Researcher: The target is a BrnT family toxin from Xanthobacter: MGETDDLEWDDGKDAANRVKHGLPLSIAGRLFDGRPRLDRQSIKPPQTELRFETFAAIGEDVLLYIWTWRRGKRRAISLRMAKRSERRAYQEAIGGS

The starting binder is an antibody Fv: VH: QVQLQESGPGLVKPSETLSLTCTVSGFSDDHLIIHWVRQAPGKGLEWLGVIIDNGVTQYNTPFTSRLTISVDTSKNQFSLKLSSVTAADTAVYYCARDIMGALKHWGQGTLVTVSS VL: EIVLTQSPDFQSVTPKEKVTITCRASQSVDEDLHWYQQKPDQSPKLLIKHAELLLSGIPSRFSGSGSGTDFTLTINSLEAEDAATYYCQQSESTPWTFGQGTKLEIK

Predicted complex (target, then binder):
């Protein structure tokens, strides 16, 4: 189990995420450092827990972070590059006027 | 910037073990995910496997019995060992750094020839 | 495993012409398809990631498109330095796979 003050993750999920998406879950905290972001509840069928989606840019790349609340911390589930339609939604949300 | 450099013997005898090292320098605060890719002379690119800096690996199916990829985090060195080599294993071997599924940084490659 | 089939295998092209290279996947790779250029005796160089995202420093005459199973690399107004072999690569699932390559020559 990896963690920081505000984030935790499962080491097995971190390894899977690195192999599948090329990103460690540990960097998900950067999406919450005050940079422009879009937060929403995941509409995918969750089994027994509410899941949340956070979109933010690191450099030129818009990332999607999926997480849930655990004991006052965000528990990282996955982190990946946002897809084309998701990038469009992010840009509309942050550029929004 | 991140730089990768492969090293190891250029000549290996059949049935022996091919052993290579990838040294990573210019490291940032990002975690390292390193892939090994080879290219037989005049042929295309073949993915061998991946390692992350905590030692977790995945190997391409034909190589699961012969391939070992490992890491020494104190030296930022990633190693490849391929056992029981034949002439079919003659290739240029690359290490490359994975950023979100794309291999952005590549070493210069090292030719390994399997010959008697 | 996901097989990537490029077309054409080889093309001889006149400078300033438009070139189109295709990559077809045996099953969907979503947008997880990347393009590389390899010149003789050099390492591959990443040109385009995630189907359409051009890397910093790559000339704007290169572009990519597609999703799912059908992808295209386009070079608008080919230059002599673009003579190289081009590969697609998928990162949707392990084992990662490359297309067989497309060699471009300049007339």
């Amino acid at each position: 189990m990896g963690e920081t003050d505000d984030l935790e993750w499962d080491d097995g999920k971190d390894a899977a995420n690195r192999v599948k998406h090329g990103l460690p879950l540990s960097i998900a905290g950067r999406l919450f450092d005050g940079r422009p972001r879009l937060d929403r509840q995941s509409i995918k069928p969750p089994q027994t827990e509410l899941r949340f989606e956070t979109f933010a840019a690191i450099g030129e790349d818009v990332l999607l972070y999926i997480w849930t609340w655990r004991r006052g911390k965000r528990r990282a589930i996955s982190l990946r590059m946002a897809k084309r339609s998701e990038r469009r939604a992010y840009q509309e949300a942050i550029g929004g006027s | 910037q991140v730089q990768l450099q492969e090293s190891g013997p250029g000549l290996v005898k059949p049935s022996e073990t091919l052993s290579l090292t990838c040294t990573v320098s210019g490291f940032s605060d990002d975690h390292l995910i390193i892939h090994w890719v080879r290219q037989a002379p005049g042929k295309g690119l073949e993915w061998l496997g991946v390692i992350i800096d905590n030692g977790v690996t995945q190997y391409n199916t034909p190589f699961t019995s012969r391939l070992t990829i490992s890491v020494d985090t104190s030296k930022n060195q990633f190693s490849l060992k391929l056992s029981s080599v034949t002439a079919a294993d003659t290739a240029v071997y690359y290490c490359a750094r994975d950023i979100m599924g794309a291999l952005k940084h590549w070493g210069q490659g090292t030719l390994v020839t399997v010959s008697s | 495993e996901i097989v990537l089939t490029q077309s054409p295998d080889f093309q001889s092209v006149t400078p300033k012409e438009k070139v189109t290279i295709t990559c077809r996947a045996s099953q969907s790779v979503d947008e997880d398809l990347h393009w590389y250029q390899q010149k003789p005796d050099q390492s591959p160089k990443l040109l385009i990631k995630h189907a359409e995202l051009l890397l910093s420093g790559i000339p704007s005459r290169f572009s990519g498109s597609g999703s799912g199973t059908d992808f295209t690399l386009t070079i608008n107004s080919l230059e002599a330095e673009d003579a190289a072999t081009y590969y697609c690569q998928q990162s949707e699932s392990t084992p990662w796979t490359f297309g067989q390559g497309t060699k471009l020559e300049i007339k």

Where do they meet?

Modeller: Every structure and effect here is predicted, and none is measured. Numbering runs sequentially along each chain, without an antibody scheme. The heavy chain covers the target's helix and loop from A15 to P24, with CDR-H3 also reaching target D61 and M81. Light D30, E31 and E52 face a basic patch made of target K83, R84 and R87.

Researcher: Heavy D53, in CDR-H2, forms a salt bridge with target R18. What happens to binding in the heavy D53R variant?

Modeller: It likely stays put, so the change is not kept. The arginine has no lasting contact with the target. Since even a charge reversal is tolerated, this bridge probably contributes little.

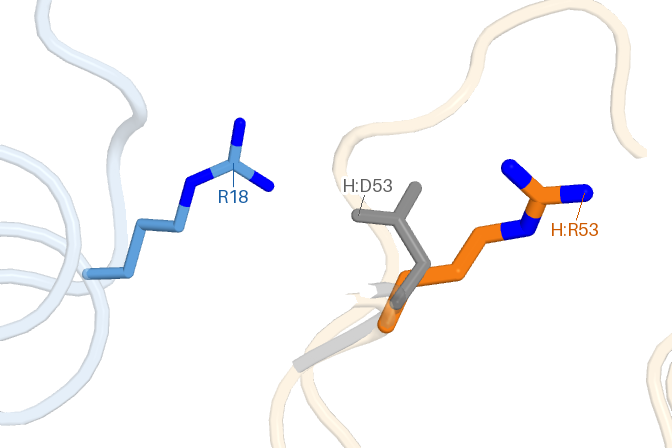
Heavy D53R beside target R18, with the old side chain in gray, the new one in orange and the target in blue. Dashes in these pictures mark polar contacts in a single prediction; the text follows the consensus of the predictions, so the two can differ.

Researcher: Light E31, in CDR-L1, lies against target K83 and R84, hydrogen-bonds to the R84 backbone and forms salt bridges with R84 and R87. Does light E31Y improve recognition of the target?

Modeller: No, predicted recognition worsens, and E31 stays. The variant cannot be placed reliably, so its contacts are unknown. A bulky, neutral tyrosine presumably cannot replace a carboxylate paired with arginines.

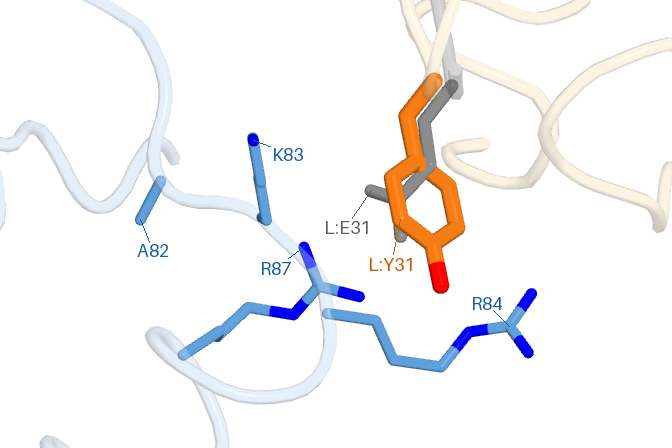
Light E31Y with target A82, K83, R84 and R87.

Researcher: Heavy D30 and L32, in CDR-H1, make no consistent target contact. If we introduce heavy D30P+L32P, should we expect the binder to improve?

Modeller: No, expect no meaningful difference. Neither proline engages the target, and heavy H31 loses its contact with target P24, which suggests that contact is minor. The pair is not carried forward.

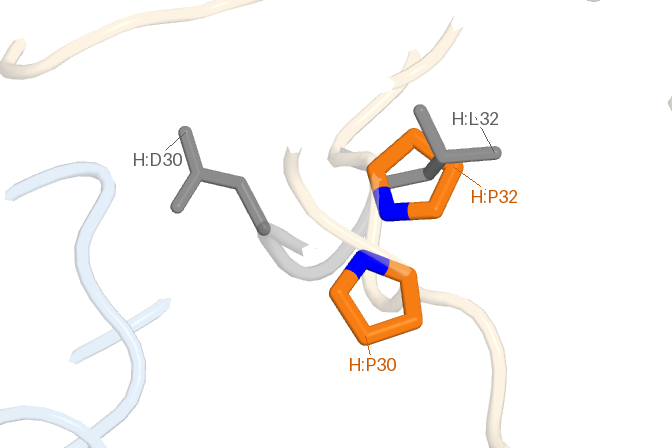
Heavy D30P+L32P, with the old binder laid onto the new pose and no target residue near enough to draw.

Researcher: Light W96, in CDR-L3, only grazes target V19. Does light W96Y bind more tightly than the best design so far?

Modeller: No, binding is predicted to be weaker, so W96 remains. The new pose is uncertain, and so faint an original contact does not explain the loss. The larger ring may support neighbouring loops where the heavy and light chains meet.

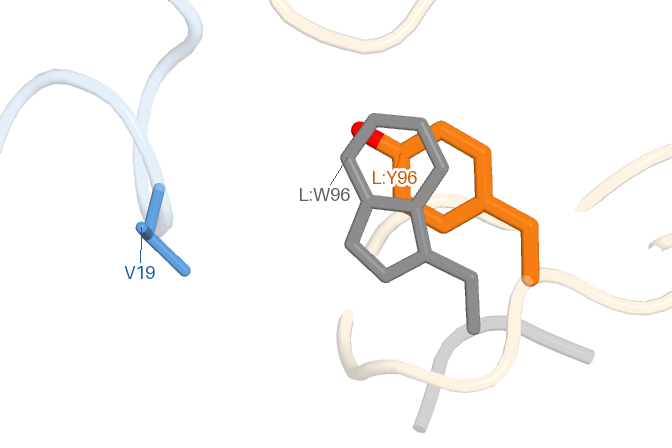
Light W96Y beside target V19.

Researcher: Light D30, in CDR-L1, rests against target K83 and forms a salt bridge with it. Does light D30Q outperform the best design so far?

Modeller: No, they are predicted to perform alike, and D30 is retained. Glutamine is polar but neutral, so the charge may be dispensable here, though there is no dependable pose to show what it does instead.

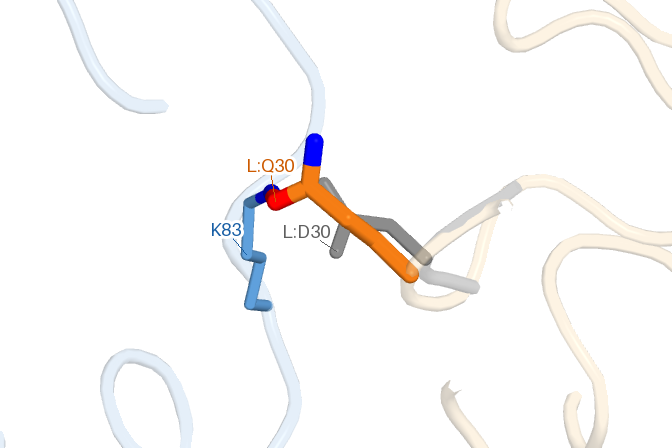
Light D30Q beside target K83.

Researcher: Heavy M100, in CDR-H3, touches target L23, D61 and M81. Light E52, in CDR-L2, lies against target R84 and forms salt bridges with R84 and R87. What happens to binding with heavy M100D + light E52Q?

Modeller: It likely goes down, and neither change is kept. The modelled arrangement is unreliable. Aspartate would bring negative charge near target D61 and its hydrophobic neighbours, while glutamine would give up the salt bridges. Either or both could be responsible.

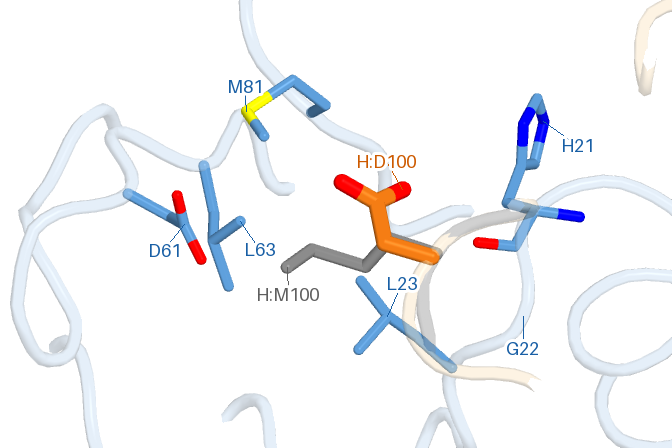
Heavy M100D, with the variant laid onto the earlier design's pose, among target residues including L23, D61 and M81.

Researcher: Heavy H31, in CDR-H1, sits against target P24. Does heavy H31P confer better recognition?

Modeller: No, predicted recognition is unaffected, and H31 stays. Proline also touches target P24, so this contact seems not to need histidine's particular chemistry.

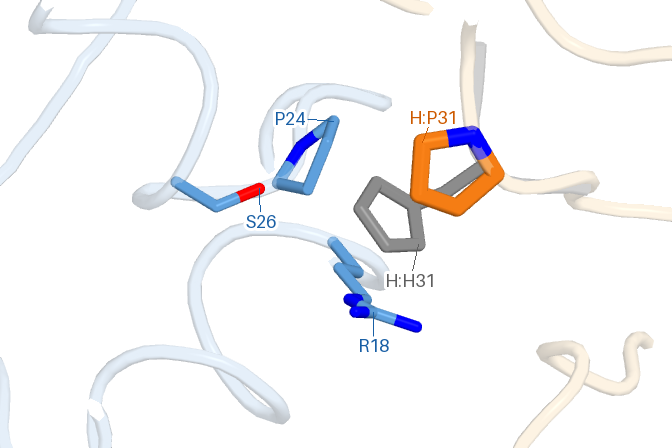
Heavy H31P with target R18, P24 and S26.

Researcher: Heavy I52, in CDR-H2, contacts A15 and R18 on the target helix. Should we expect an improvement from heavy I52V?

Modeller: No, expect much the same binding. Valine touches target R18 and V19, while heavy Q58 loses its contact with V19. The smaller hydrophobic side chain appears to rearrange the packing without a net gain, and I52 remains.

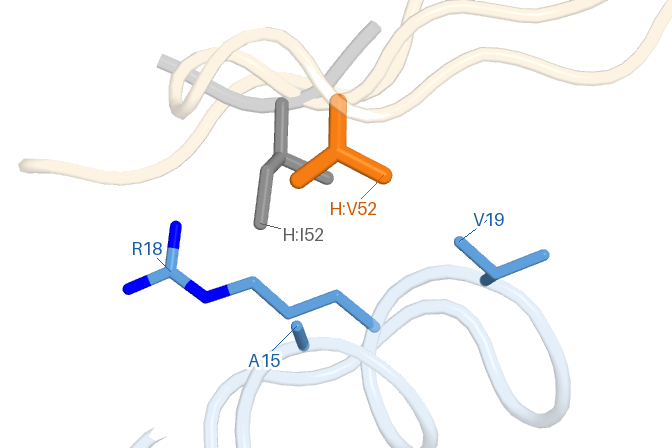
Heavy I52V with target A15, R18 and V19.

Researcher: Heavy D98, in CDR-H3, just brushes target R18 and G22, whereas light E31 engages target K83, R84 and R87. Does heavy D98N + light E31R bind more tightly than the best design so far?

Modeller: No, computed binding is weaker, so the starting design still leads. The new contacts cannot be trusted. An arginine facing the basic patch would probably be repelled, in keeping with the decline for light E31Y, but this step does not separate the two changes.

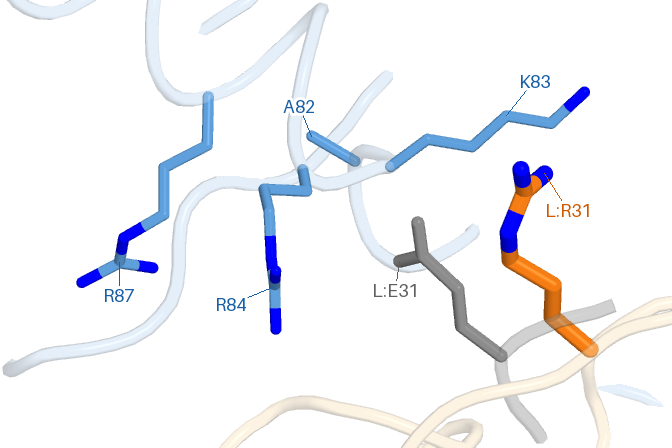
Light E31R with target A82, K83, R84 and R87.

Researcher: Heavy G101, in CDR-H3, makes only glancing contact with target H21 and G22. Does heavy G101N outperform the best design so far?

Modeller: Yes, it is predicted to outperform it and is carried forward. Asparagine hydrogen-bonds to the backbone of target K20 and rests against H21. A neutral amide plausibly suits the end of this helix, where backbone groups are available for pairing.

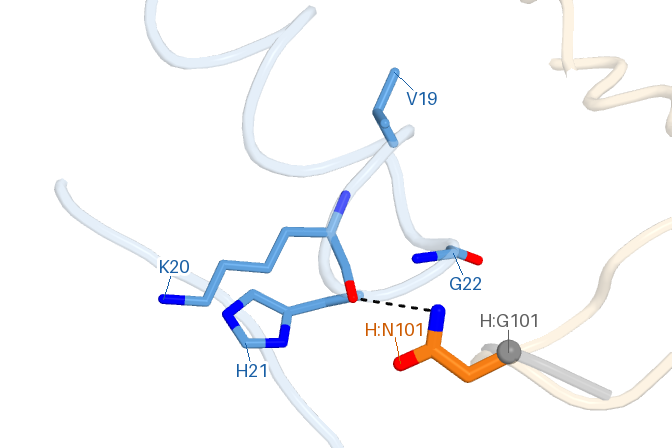
Heavy G101N with target V19, K20, H21 and G22.

Researcher: Heavy N101 now engages target K20 and H21, and light L53, in CDR-L2, leans on target R87. What happens to binding with heavy N101D + light L53D?

Modeller: It likely drops sharply, and both changes are discarded. No reliable pose emerges. Unlike asparagine, a charged aspartate side chain cannot donate a hydrogen bond, and it may be repelled by the carbonyls at the helix end. Light L53D would sacrifice nonpolar packing, even though an acid near target R87 looks attractive. How the loss divides between them is unknown.

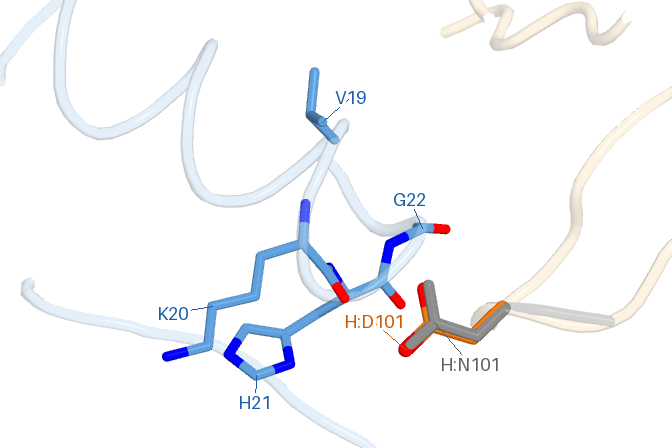
Heavy N101D, with the variant laid onto the earlier design's pose, beside target V19, K20, H21 and G22.

Researcher: In the best design so far, heavy D98 scarcely reaches target G22. Does heavy D98F improve recognition?

Modeller: Yes, predicted recognition improves, and F98 is kept alongside N101. The ring lies against target K20, H21 and G22. Nearby, the heavy L32 backbone gains a hydrogen bond to target R18, and heavy M100 reaches target I58. Heavy N101 trades its earlier contacts for a backbone-to-backbone hydrogen bond with target H21. The broad aromatic face probably covers surface that the short aspartate leaves open, and may help seat the loop.

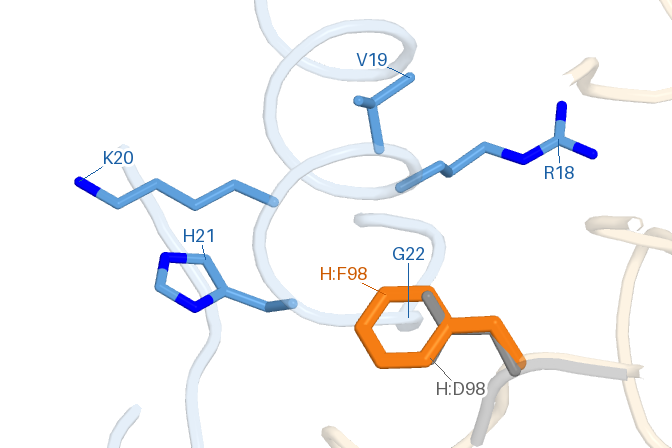
Heavy D98F with target R18, V19, K20, H21 and G22.

Researcher: Heavy M100 now touches target L23, I58 and D61, and the backbones of heavy M100 and N101 hydrogen-bond to those of target G22 and H21, respectively. If we introduce heavy M100A+N101G, should we expect an improvement?

Modeller: Yes, improvement is expected, and this becomes the best design so far. Both backbone bonds persist, alanine contacts target M81, and heavy L32 loses its bond to target R18. With heavy F98 present, the asparagine side chain may no longer be needed, and smaller residues may let the loop settle more easily. The contacts alone do not explain the gain, and neither change can take sole credit.

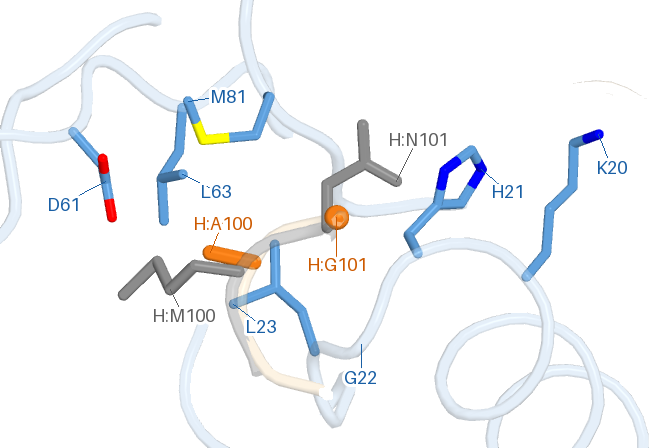
Heavy M100A+N101G among target residues including H21, G22, L23, D61 and M81.

Researcher: Heavy H31 still rests on target P24. Does heavy H31N bind more tightly than the best design so far?

Modeller: No, modelled binding is essentially unchanged, so H31 stays. Asparagine keeps the contact with target P24 and adds a hydrogen bond to R18. That bond may do little more than replace one with water.

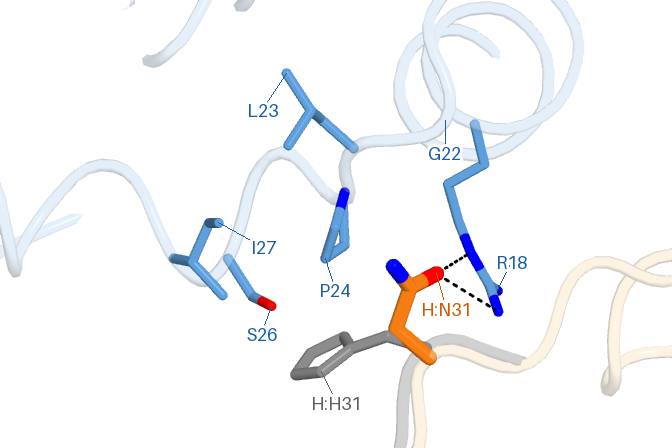
Heavy H31N among target residues including R18, G22 and P24.

Researcher: Heavy I52 still contacts target A15 and R18. Does heavy I52L outperform the best design so far?

Modeller: No, their predicted performance is alike, and the change is not kept. Leucine touches target A15, R18 and V19, and the bond from the heavy L32 backbone to target R18 returns. Together with valine, this suggests that the position accepts several aliphatic shapes about equally.

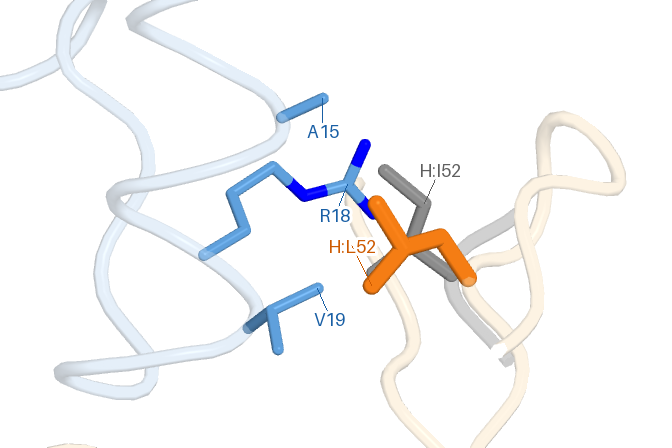
Heavy I52L with target A15, R18 and V19.

Researcher: Which design is best overall?

Modeller: It is the one carrying heavy D98F+M100A, with heavy position 101 back at glycine: VH: QVQLQESGPGLVKPSETLSLTCTVSGFSDDHLIIHWVRQAPGKGLEWLGVIIDNGVTQYNTPFTSRLTISVDTSKNQFSLKLSSVTAADTAVYYCARFIAGALKHWGQGTLVTVSS VL: EIVLTQSPDFQSVTPKEKVTITCRASQSVDEDLHWYQQKPDQSPKLLIKHAELLLSGIPSRFSGSGSGTDFTLTINSLEAEDAATYYCQQSESTPWTFGQGTKLEIK

It is predicted to bind far better than the start, and its interface is modelled with confidence.

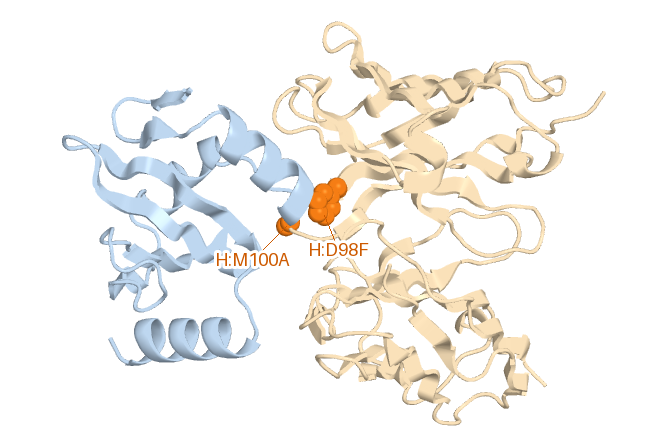
The whole final complex, with the target in pale blue, the binder in pale orange and the side chains that differ from the start as orange spheres.

Researcher: What does this target want from a binder?

Modeller: The predictions favor a CDR-H3 fitted against target K20, H21 and G22, with an aromatic ring at heavy 98 and backbone hydrogen bonds from heavy 100 and 101. With that ring present, the small pair of alanine and glycine is preferred; asparagine at heavy 101 helps in its absence.

On the light chain, they favor keeping acidic E31 and E52 opposite target R84 and R87, and nonpolar L53 against R87, though of these only E31 is changed on its own. Light W96 is also preferred to tyrosine. Light K49 pairs with target D61, light H50 touches target M81, and heavy I33 touches target R18 and G22, but their importance is untested. Heavy 31, 52 and 53 and light 30 tolerate the replacements tried, without gain.

The predictions argue against tyrosine at light 31. More tentatively, because the changes come in pairs, they disfavor arginine there, losing the charge at light 52, and aspartate at heavy 100, heavy 101 or light 53.